Substitutions in a minibinder for a DUF1653 protein

The target is a DUF1653 domain-containing protein from Lachnospiraceae: MHMEHHIPQKGECYRHFKGNRYQVLAVASHSETAQQLVVYEGLYGEHPVYARPLEQFMSRVDREKYPDTAQEFRFQLEGEDGDPIGEERSLIMEFLDLDTKEEKVEFLQRERMNMTEDFLSAAAMSLDYVENSEDLDLRYEGLMHYLKTLIRFENRRGR

The starting design is a 64-residue minibinder: GDLDEDELEMLRPLFEQAFAAILESGAKPKIEFDEDEDDFSKKVLEAFKKFVEKRLKEREKKKS

Computed backbone of the complex, before any changes:
């Protein structure tokens, strides 16, 4: 197994090799030069904000200065609390592209482990479903029940 | 900072985007340095710190 270097995105959490954790607030981009600046905040103290060029953010630990560091990159992506925004949008695009409500039910069952607040809100809006809970599991079950109810009404009409 | 004027002009749109993102997030704009940064990154961060400080002072003067 090898690790590929990931390009930072808003909302991702990283561990700096000295131990502190940070969350990306934004990546600023220059339209003509492709230069980028990563803006991030410390998840400690008063949440200080930092900025640095993208290439420096993605750089390796200087092994001559820090020979005992196990971490290869200065900032290592952590998957515990950060969900990539791109993956979340990809799931909603797949859901919206499905032709039938039966396919949408099957999608929701298949992707249950990947359900997020943002996905469920977008999916509910697409179906004109008004959510009535803040609990993620209850929101999923409510959406699923609503879809299955719509399918039953349609099947009753289409003998 | 020792960035020349061409380099600063190139960076200004990035600094505007970064500052706007900090304000929208509600985060405290406190720019800090890491001692093991390369020379170019240090110059960029110093310039950004000065940019942020200038903008914050301007916002304080507009209070009435």
């Amino acid at each position: 197994m090898h690790m590929e270097h990931h390009i930072p995105q808003k909302g991702e959490c990283y561990r700096h090799f000295k131990g502190n954790r940070y969350q990306v607030l934004a990546v600023a981009s220059h339209s003509e030069t492709a230069q980028q600046l990563v803006v991030y905040e410390g998840l400690y103290g008063e949440h200080p904000v930092y900025a640095r060029p993208l290439e420096q953010f993605m750089s390796r630990v200087d092994r001559e200065k820090y020979p005992d560091t196990a971490q290869e990159f200065r900032f290592q992506l952590e998957g515990e609390d950060g969900d990539p925004i791109g993956e979340e949008r990809s799931l909603i695009m797949e859901f919206l592209d499905l032709d039938t409500k039966e396919e949408k039910v099957e999608f929701l069952q298949r992707e249950r482990m990947n359900m997020t607040e943002d996905f469920l809100s977008a999916a509910a809006m697409s179906l004109d479903y008004v959510e009535n809970s803040e609990d993620l599991d209850l929101r999923y079950e409510g959406l699923m029940h609503y879809l299955k109810t719509l399918i039953r009404f349609e099947n009753r009409r289409g003998r | 900072g020792d960035l020349d004027e061409d380099e600063l002009e190139m960076l200004r749109p990035l600094f505007e985007q970064a500052f706007a993102a900090i304000l929208e997030s509600g985060a405290k704009p406190k720019i800090e340095f890491d001692e093991d940064e390369d020379d170019f990154s240090k110059k960029v961060l110093e310039a950004f710190k000065k940019f942020v400080e200038k903008r914050l002072k301007e916002r304080e003067k507009k209070k009435s």

The site lies across the target's strands, which present Ala28, Leu37, Val39, Val49 and Ala51 to the binder's two helices. The binder's connecting loop is acidic, and its Asp36 and Glu37 form salt bridges with target Arg74 and Arg52, respectively. Every structure and binding outcome here comes from computation, not experiment. Each variant is made from, and compared with, the best design so far, called the incumbent.

1. What happens on changing binder aspartate 34 to serine and aspartate 36 to isoleucine? The variant ranks lower. In the incumbent, Asp34 only grazes the target, while Asp36 lies against target Tyr66 and pairs with Arg74. Isoleucine cannot form that salt bridge, a plausible cost, but the variant has no reliable modelled placement and the two substitutions cannot be judged separately.

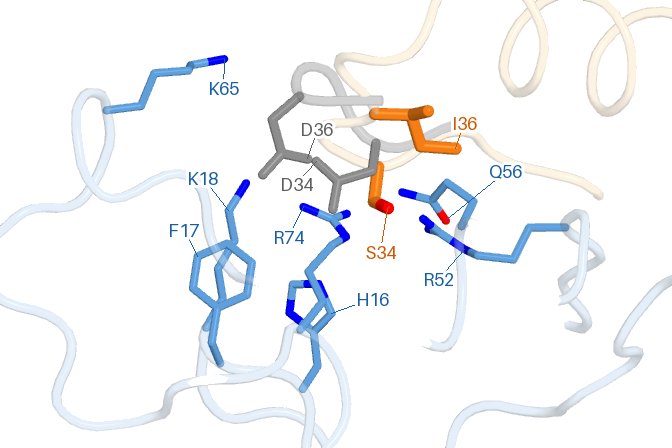
Aspartate 34 to serine and aspartate 36 to isoleucine are overlaid on the earlier pose, with old side chains gray, new ones orange and target residues, including Lys18, Arg52 and Arg74, blue. Here and below, any dashes link polar atoms that lie close in one sampled model; the discussion ignores those that don't recur across predictions.

2. How does the binder respond to alanine 27 to valine with aspartate 34 to glycine? Predicted binding is weaker. Both original loop residues make only marginal contact, Ala27 near target Leu25, Glu41 and Val49, and Asp34 near target His16, Lys18 and Arg52. Valine adds bulk and glycine adds flexibility, but the new pose is too uncertain to implicate either.

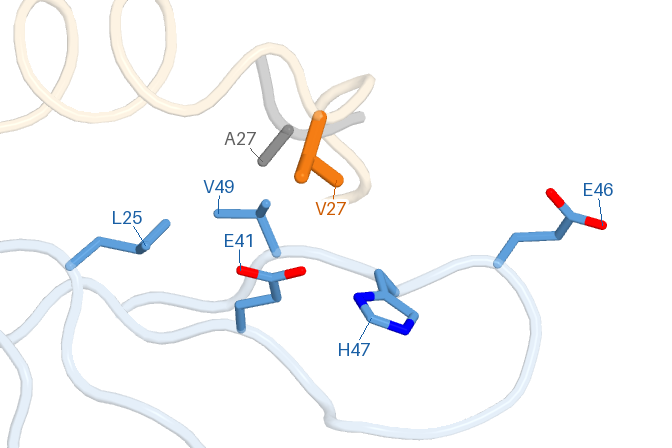
Alanine 27 to valine is shown with target Leu25, Glu41 and Val49.

3. What does glutamine 17 to leucine do in the first helix? It ranks lower than the incumbent. Binder Gln17 rests on target Ala28 and hydrogen-bonds to the backbone of Ser29. Leucine has no polar side-chain group to make that bond, which may explain the result, although no dependable pose is available to check.

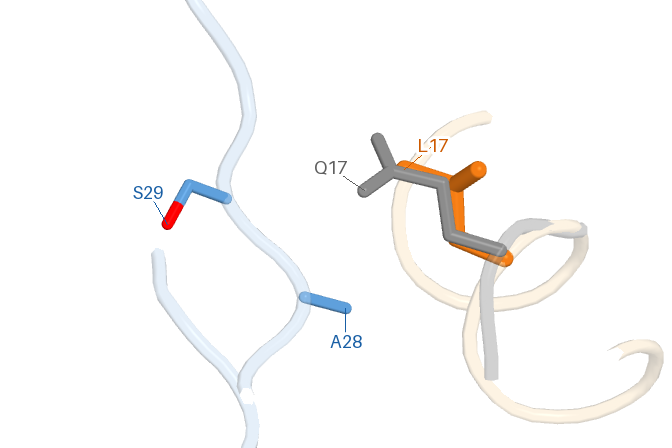
Glutamine 17 to leucine is shown beside target Ala28 and Ser29.

4. Where does phenylalanine 15 to tyrosine place the design? It ranks about the same, and the incumbent stays. Either ring, projecting from the first helix, lies against target Leu37, so the added hydroxyl seems to offer little. Elsewhere, the salt bridge from binder Asp36 to target Arg74 disappears without an evident net cost.

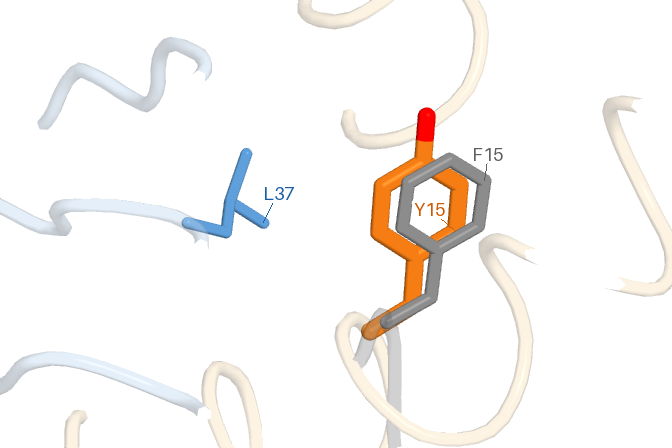
Phenylalanine 15 to tyrosine appears next to target Leu37.

5. What follows from leucine 45 to alanine in the second helix? Predicted binding is far stronger, and this variant becomes the incumbent. Binder Leu45 packs against target Ala51, whereas Ala45 scarcely reaches it. Less contact does not itself explain the gain. One possibility is that leucine crowds the interface, while small, helix-friendly alanine lets neighbouring residues settle onto the target.

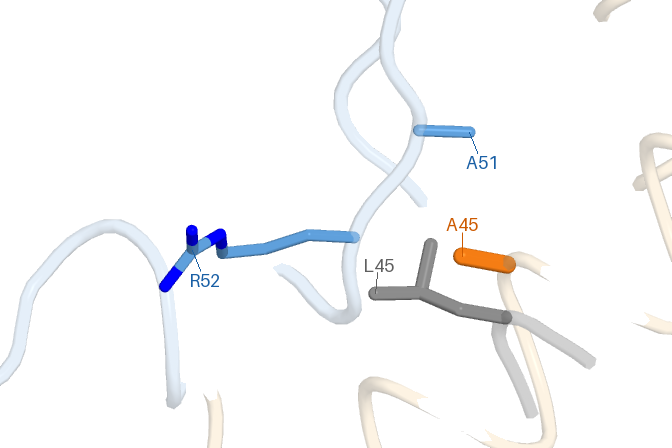
Leucine 45 to alanine is drawn with target Ala51 and Arg52.

6. With Ala45 in place, how does aspartate 34 to isoleucine fare? It ranks far lower. Asp34 only brushes target His16 and Tyr50, while isoleucine packs among Tyr22, Tyr40 and Tyr50. However, binder Asp36 loses its salt bridge to target Lys18 and hydrogen bond to Tyr66, and binder Glu37 stops packing against target Arg52. The branched, nonpolar side chain may gain its contacts at the expense of the loop's overall fit.

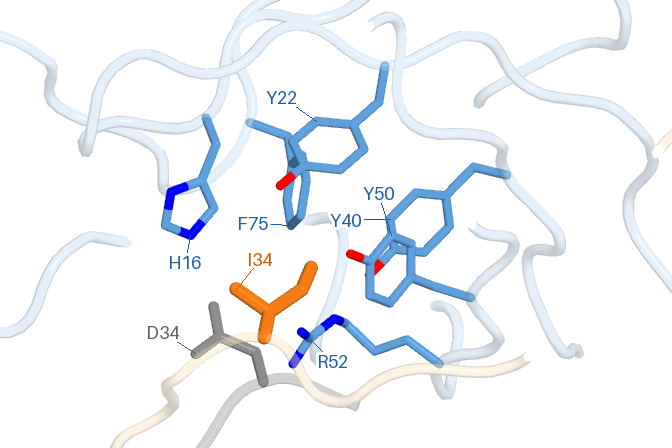
Aspartate 34 to isoleucine is shown with target Tyr22, Tyr40, Tyr50 and Arg52.

7. What is the effect of glutamine 17 to valine? The variant's predicted binding is weaker. Valine keeps the contact with target Ala28 but gives up the hydrogen bond to the Ser29 backbone, and binder Asp38 loses its packing against target Gln56. Together with the leucine result, this suggests that nonpolar contact alone is a poor replacement for glutamine's polar reach.

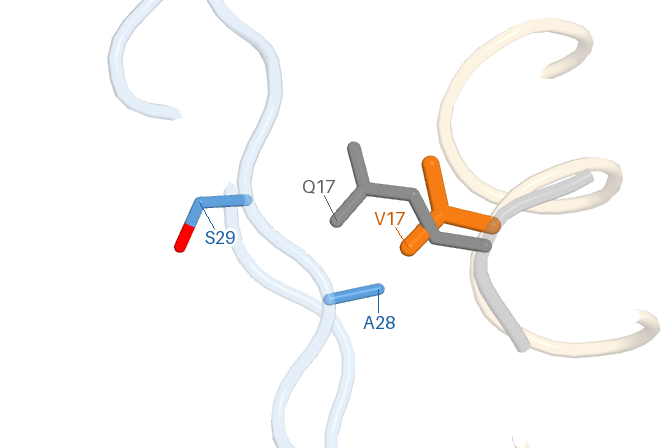
Glutamine 17 to valine appears with target Ala28 and Ser29.

8. How does alanine 18 to isoleucine compare? It ranks far lower. Binder Ala18, in the first helix, sits just within reach of target Ala28, Leu37 and Val39. Those neighbours suit a hydrophobic residue, but light contact need not mean spare room. Isoleucine may be too large, though the variant cannot be placed confidently enough to show a clash.

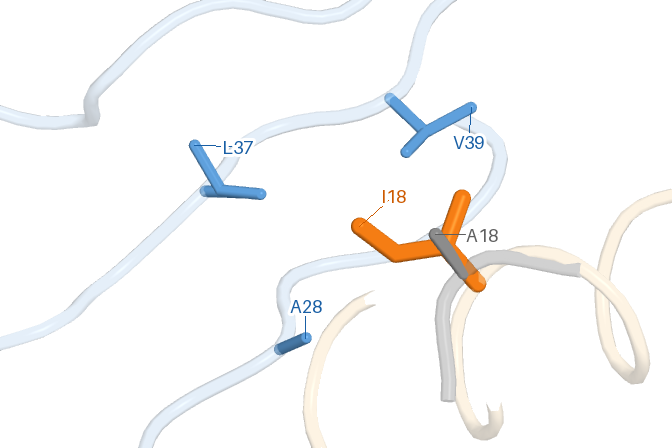
Alanine 18 to isoleucine is drawn near target Ala28, Leu37 and Val39.

9. What comes of aspartate 36 to tryptophan? Predicted binding is much weaker. In this incumbent, Asp36 forms salt bridges with target Lys18 and Arg74 and a hydrogen bond with Tyr66. Tryptophan yields no trustworthy pose. A bulky, neutral ring probably suits these positively charged surroundings less well than a compact carboxylate does.

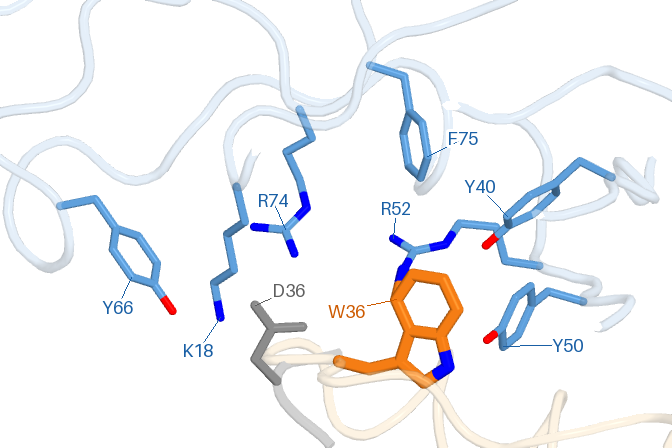
Aspartate 36 to tryptophan is shown with target Lys18, Tyr66 and Arg74.

10. Where does glutamine 17 to histidine rank? It is roughly level with the incumbent and is not adopted. Histidine preserves both the packing against target Ala28 and the bond to the Ser29 backbone, supporting the idea that this bond is what leucine and valine lack. Other contacts shift: binder Asp34 gains a salt bridge to target Arg52, while binder Ile22 and Lys30 lose contacts with target Val49.

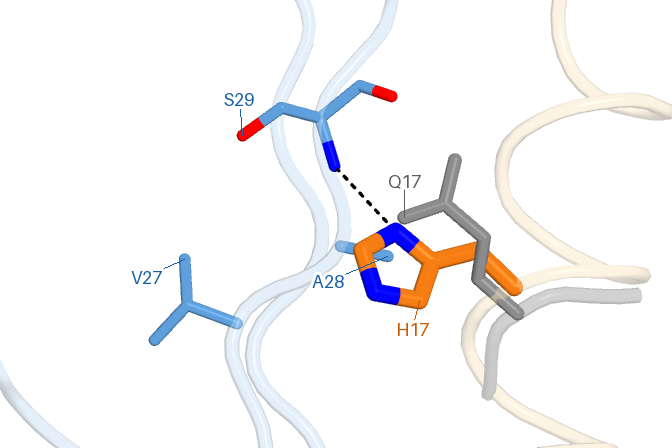
Glutamine 17 to histidine appears beside target Val27, Ala28 and Ser29.

11. What does the loop substitution glutamate 37 to methionine bring? The variant ranks far higher and takes over as incumbent. Methionine gives up the salt bridge to target Arg52 but still lies against that residue. Binder Asp34 now pairs with Arg52 and packs against target Tyr50, while binder Asp36 loses its bonds to target Lys18 and Tyr66. Arginine has a hydrocarbon stem and a charged tip, so it may be better served by separate nonpolar and acidic partners.

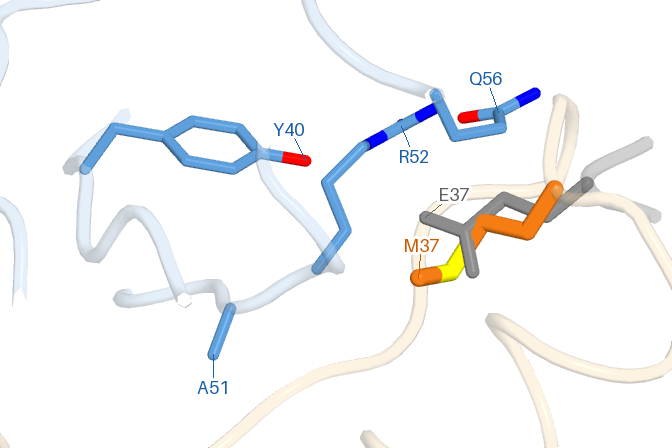
Glutamate 37 to methionine is drawn with target Tyr40, Arg52 and Gln56.

12. What about methionine 37 to tryptophan? Predicted binding becomes far weaker. Tryptophan contacts target Tyr50 as well as Arg52, but binder Asp34 loses its packing and salt bridge with those same residues. Binder Asp36 trades its bond to target His16 for bonds to Lys18 and Tyr66. The rigid ring appears to displace Asp34 where slender methionine leaves it room.

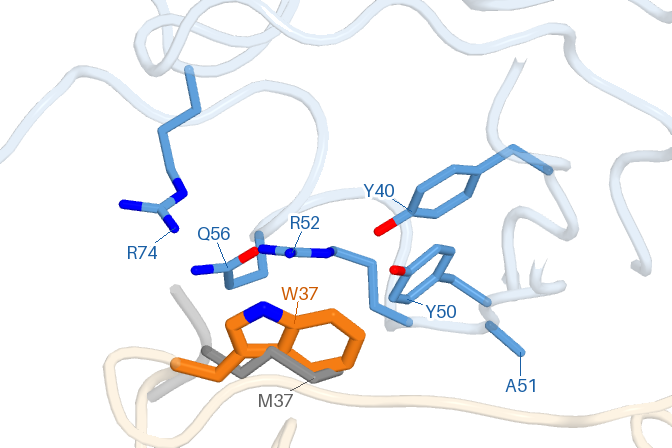
Methionine 37 to tryptophan is shown with target Tyr50 and Arg52.

13. How does lysine 28 to arginine affect the design? Predicted binding is essentially unchanged, so lysine stays. From the binder's loop, Lys28 skims target Glu46 and Val49, whereas arginine lies against Glu46 and hydrogen-bonds to its backbone. The extra bond brings no clear benefit, perhaps because it merely replaces bonds to water.

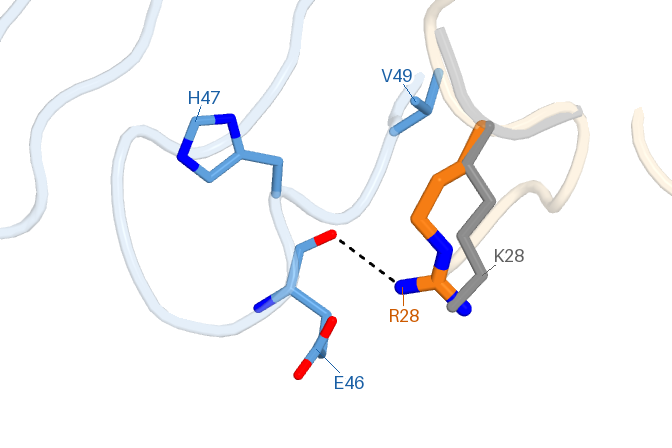
Lysine 28 to arginine appears near target Glu46, His47 and Val49.

14. What results from pairing lysine 28 to glutamine with isoleucine 31 to glutamate? The pair ranks far lower. Gln28 remains marginal, and Glu31 has no lasting target contact where Ile31 grazes target Val49. Nearby, binder Glu32 loses its backbone bond to Val49 and its packing against target Pro48, and binder Asp34 leaves target Tyr50. Despite some new contacts, the loop seems to fit this strand less well, and either substitution could be responsible.

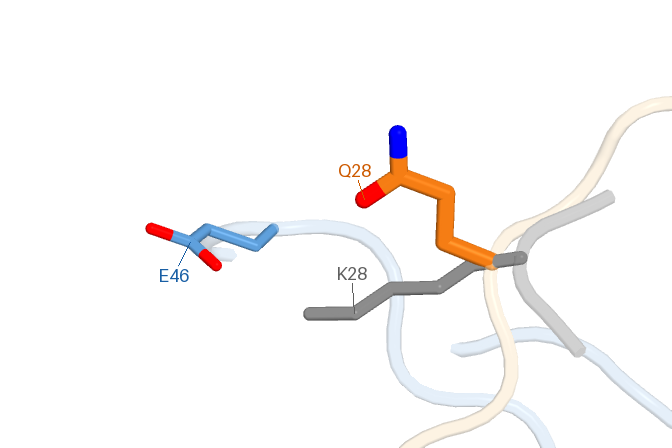
Lysine 28 to glutamine is drawn beside target Glu46.

15. How does phenylalanine 15 to glutamine turn out? The ranking hardly moves, and phenylalanine is retained. Glutamine abandons the contact with target Leu37 and finds no steady replacement, while binder Asp34 gains hydrogen bonds to target Tyr22 and Tyr40. Either the ring contributes little or those distant gains offset its loss.

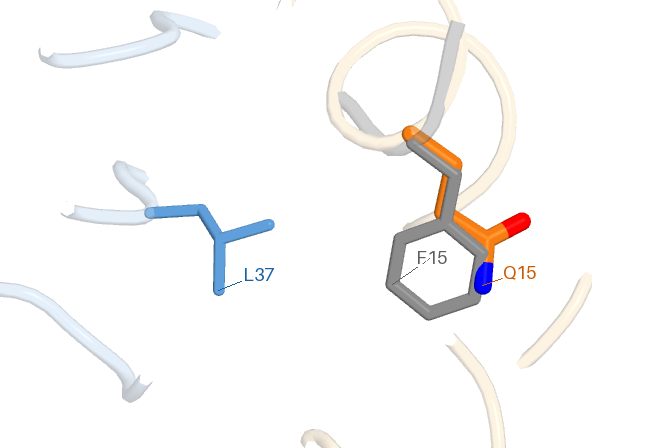
Phenylalanine 15 to glutamine is shown with target Leu37.

16. What do methionine 10 to tyrosine and leucine 11 to tryptophan do together? Predicted binding is stronger, and both are carried forward. In the incumbent's first helix, Met10 contacts target Thr33 and Leu11 has no steady partner. Tyr10 packs against target His30, Thr33 and Gln35 and hydrogen-bonds to Thr33, while Trp11 covers target Gln35, Leu37 and Pro53. The broad rings plausibly outweigh packing lost by binder Pro13 and Leu14, but the credit cannot be divided between them.

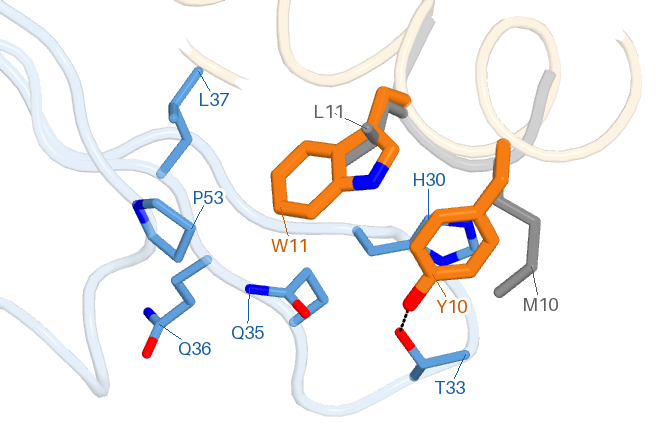
Methionine 10 to tyrosine and leucine 11 to tryptophan appear with target His30, Thr33, Gln35, Leu37 and Pro53.

17. What happens with glutamate 35 to threonine? This variant about ties with the incumbent and is set aside. Both loop residues bond to target Arg52 through the binder's backbone, an interaction that needs no particular side chain. Threonine adds a hydrogen bond to target Lys18, to little apparent effect.

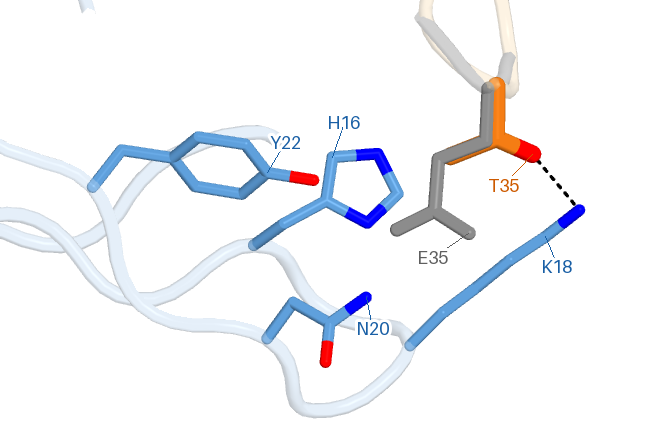
Glutamate 35 to threonine is drawn with target His16, Lys18 and Tyr22.

18. Where do phenylalanine 33 to asparagine and aspartate 34 to isoleucine leave the design? It ranks lower. Binder position 33 only brushes target Tyr50 either way. Asp34 by now hydrogen-bonds to target Tyr22 and Tyr40 and pairs with Arg52, whereas isoleucine keeps only the packing against Tyr50. Losing that polar network is a likely cause, though Asn33 may also contribute, as may the altered contacts of binder Tyr10.

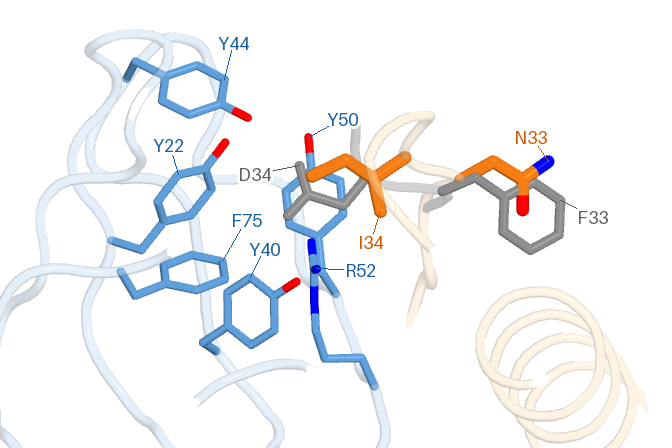
Phenylalanine 33 to asparagine and aspartate 34 to isoleucine are shown with target Tyr22, Tyr40, Tyr50 and Arg52.

19. What is the outcome of tryptophan 11 to threonine? Predicted binding is weaker. Threonine just reaches target Gln35 and gives up Leu37 and Pro53. Binder Tyr10 also loses its packing against target His30 and Gln35 and its bond to Thr33, though its backbone gains a bond to His30. Tryptophan therefore seems both to cover its own patch and to help position its neighbour.

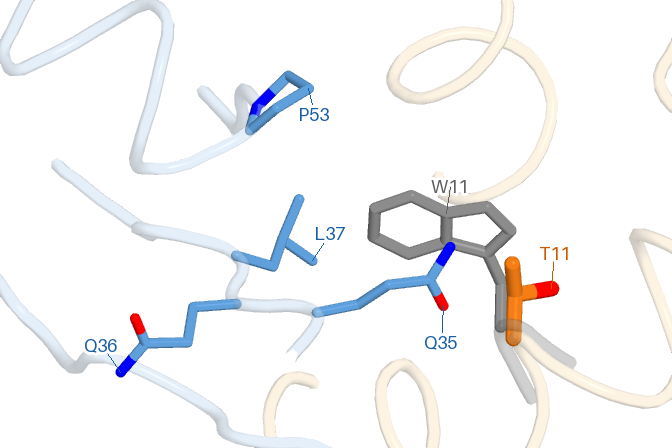
Tryptophan 11 to threonine appears beside target Gln35, Leu37 and Pro53.

The best design overall is variant 16, which carries Tyr10, Trp11, Met37 and Ala45. It ranks far higher than the starting design, and its interface is predicted with confidence. Its sequence is: GDLDEDELEYWRPLFEQAFAAILESGAKPKIEFDEDMDDFSKKVAEAFKKFVEKRLKEREKKKS

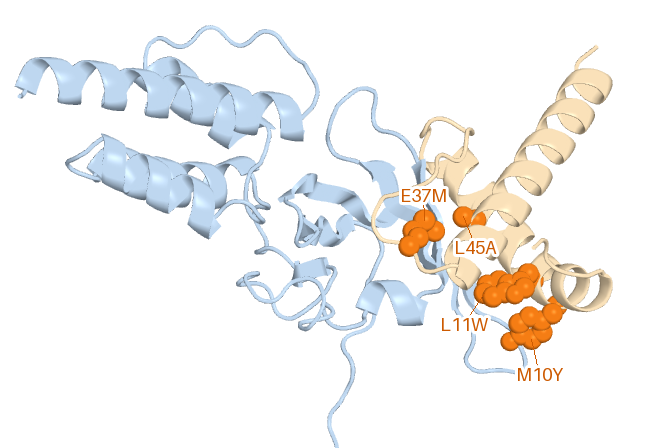
The whole final complex has the target in pale blue and the binder in pale orange, with side chains that differ from the start as orange spheres.

Against this target, the predictions favor a first helix with aromatic Tyr10 and Trp11 spread over the target surface around His30, Thr33, Gln35, Leu37 and Pro53, alongside nonpolar packing from binder Leu14 and Ile22. Binder position 17 does best with a side chain that can hydrogen-bond to the target's Ser29 backbone, either glutamine or histidine. Small alanine is preferred to isoleucine at binder position 18 and to leucine at 45, while Phe40, Ser41, Val44 and Phe48 of the second helix together cover target Pro53 and Ala51.

In the binder's loop, the predictions favor aspartate at 34, facing target Tyr22, Tyr40 and Arg52, and aspartate at 36, facing target His16 and Arg74. Flexible, nonpolar methionine suits binder position 37, and the backbone of binder Glu32 pairs with target Val49. Binder positions 15, 28 and 35 tolerate the single substitutions tried without clear gain. The changes to avoid are large hydrophobic replacements for either aspartate, tryptophan at 37, purely nonpolar residues at 17, threonine at 11, and glutamine at 28 combined with glutamate at 31.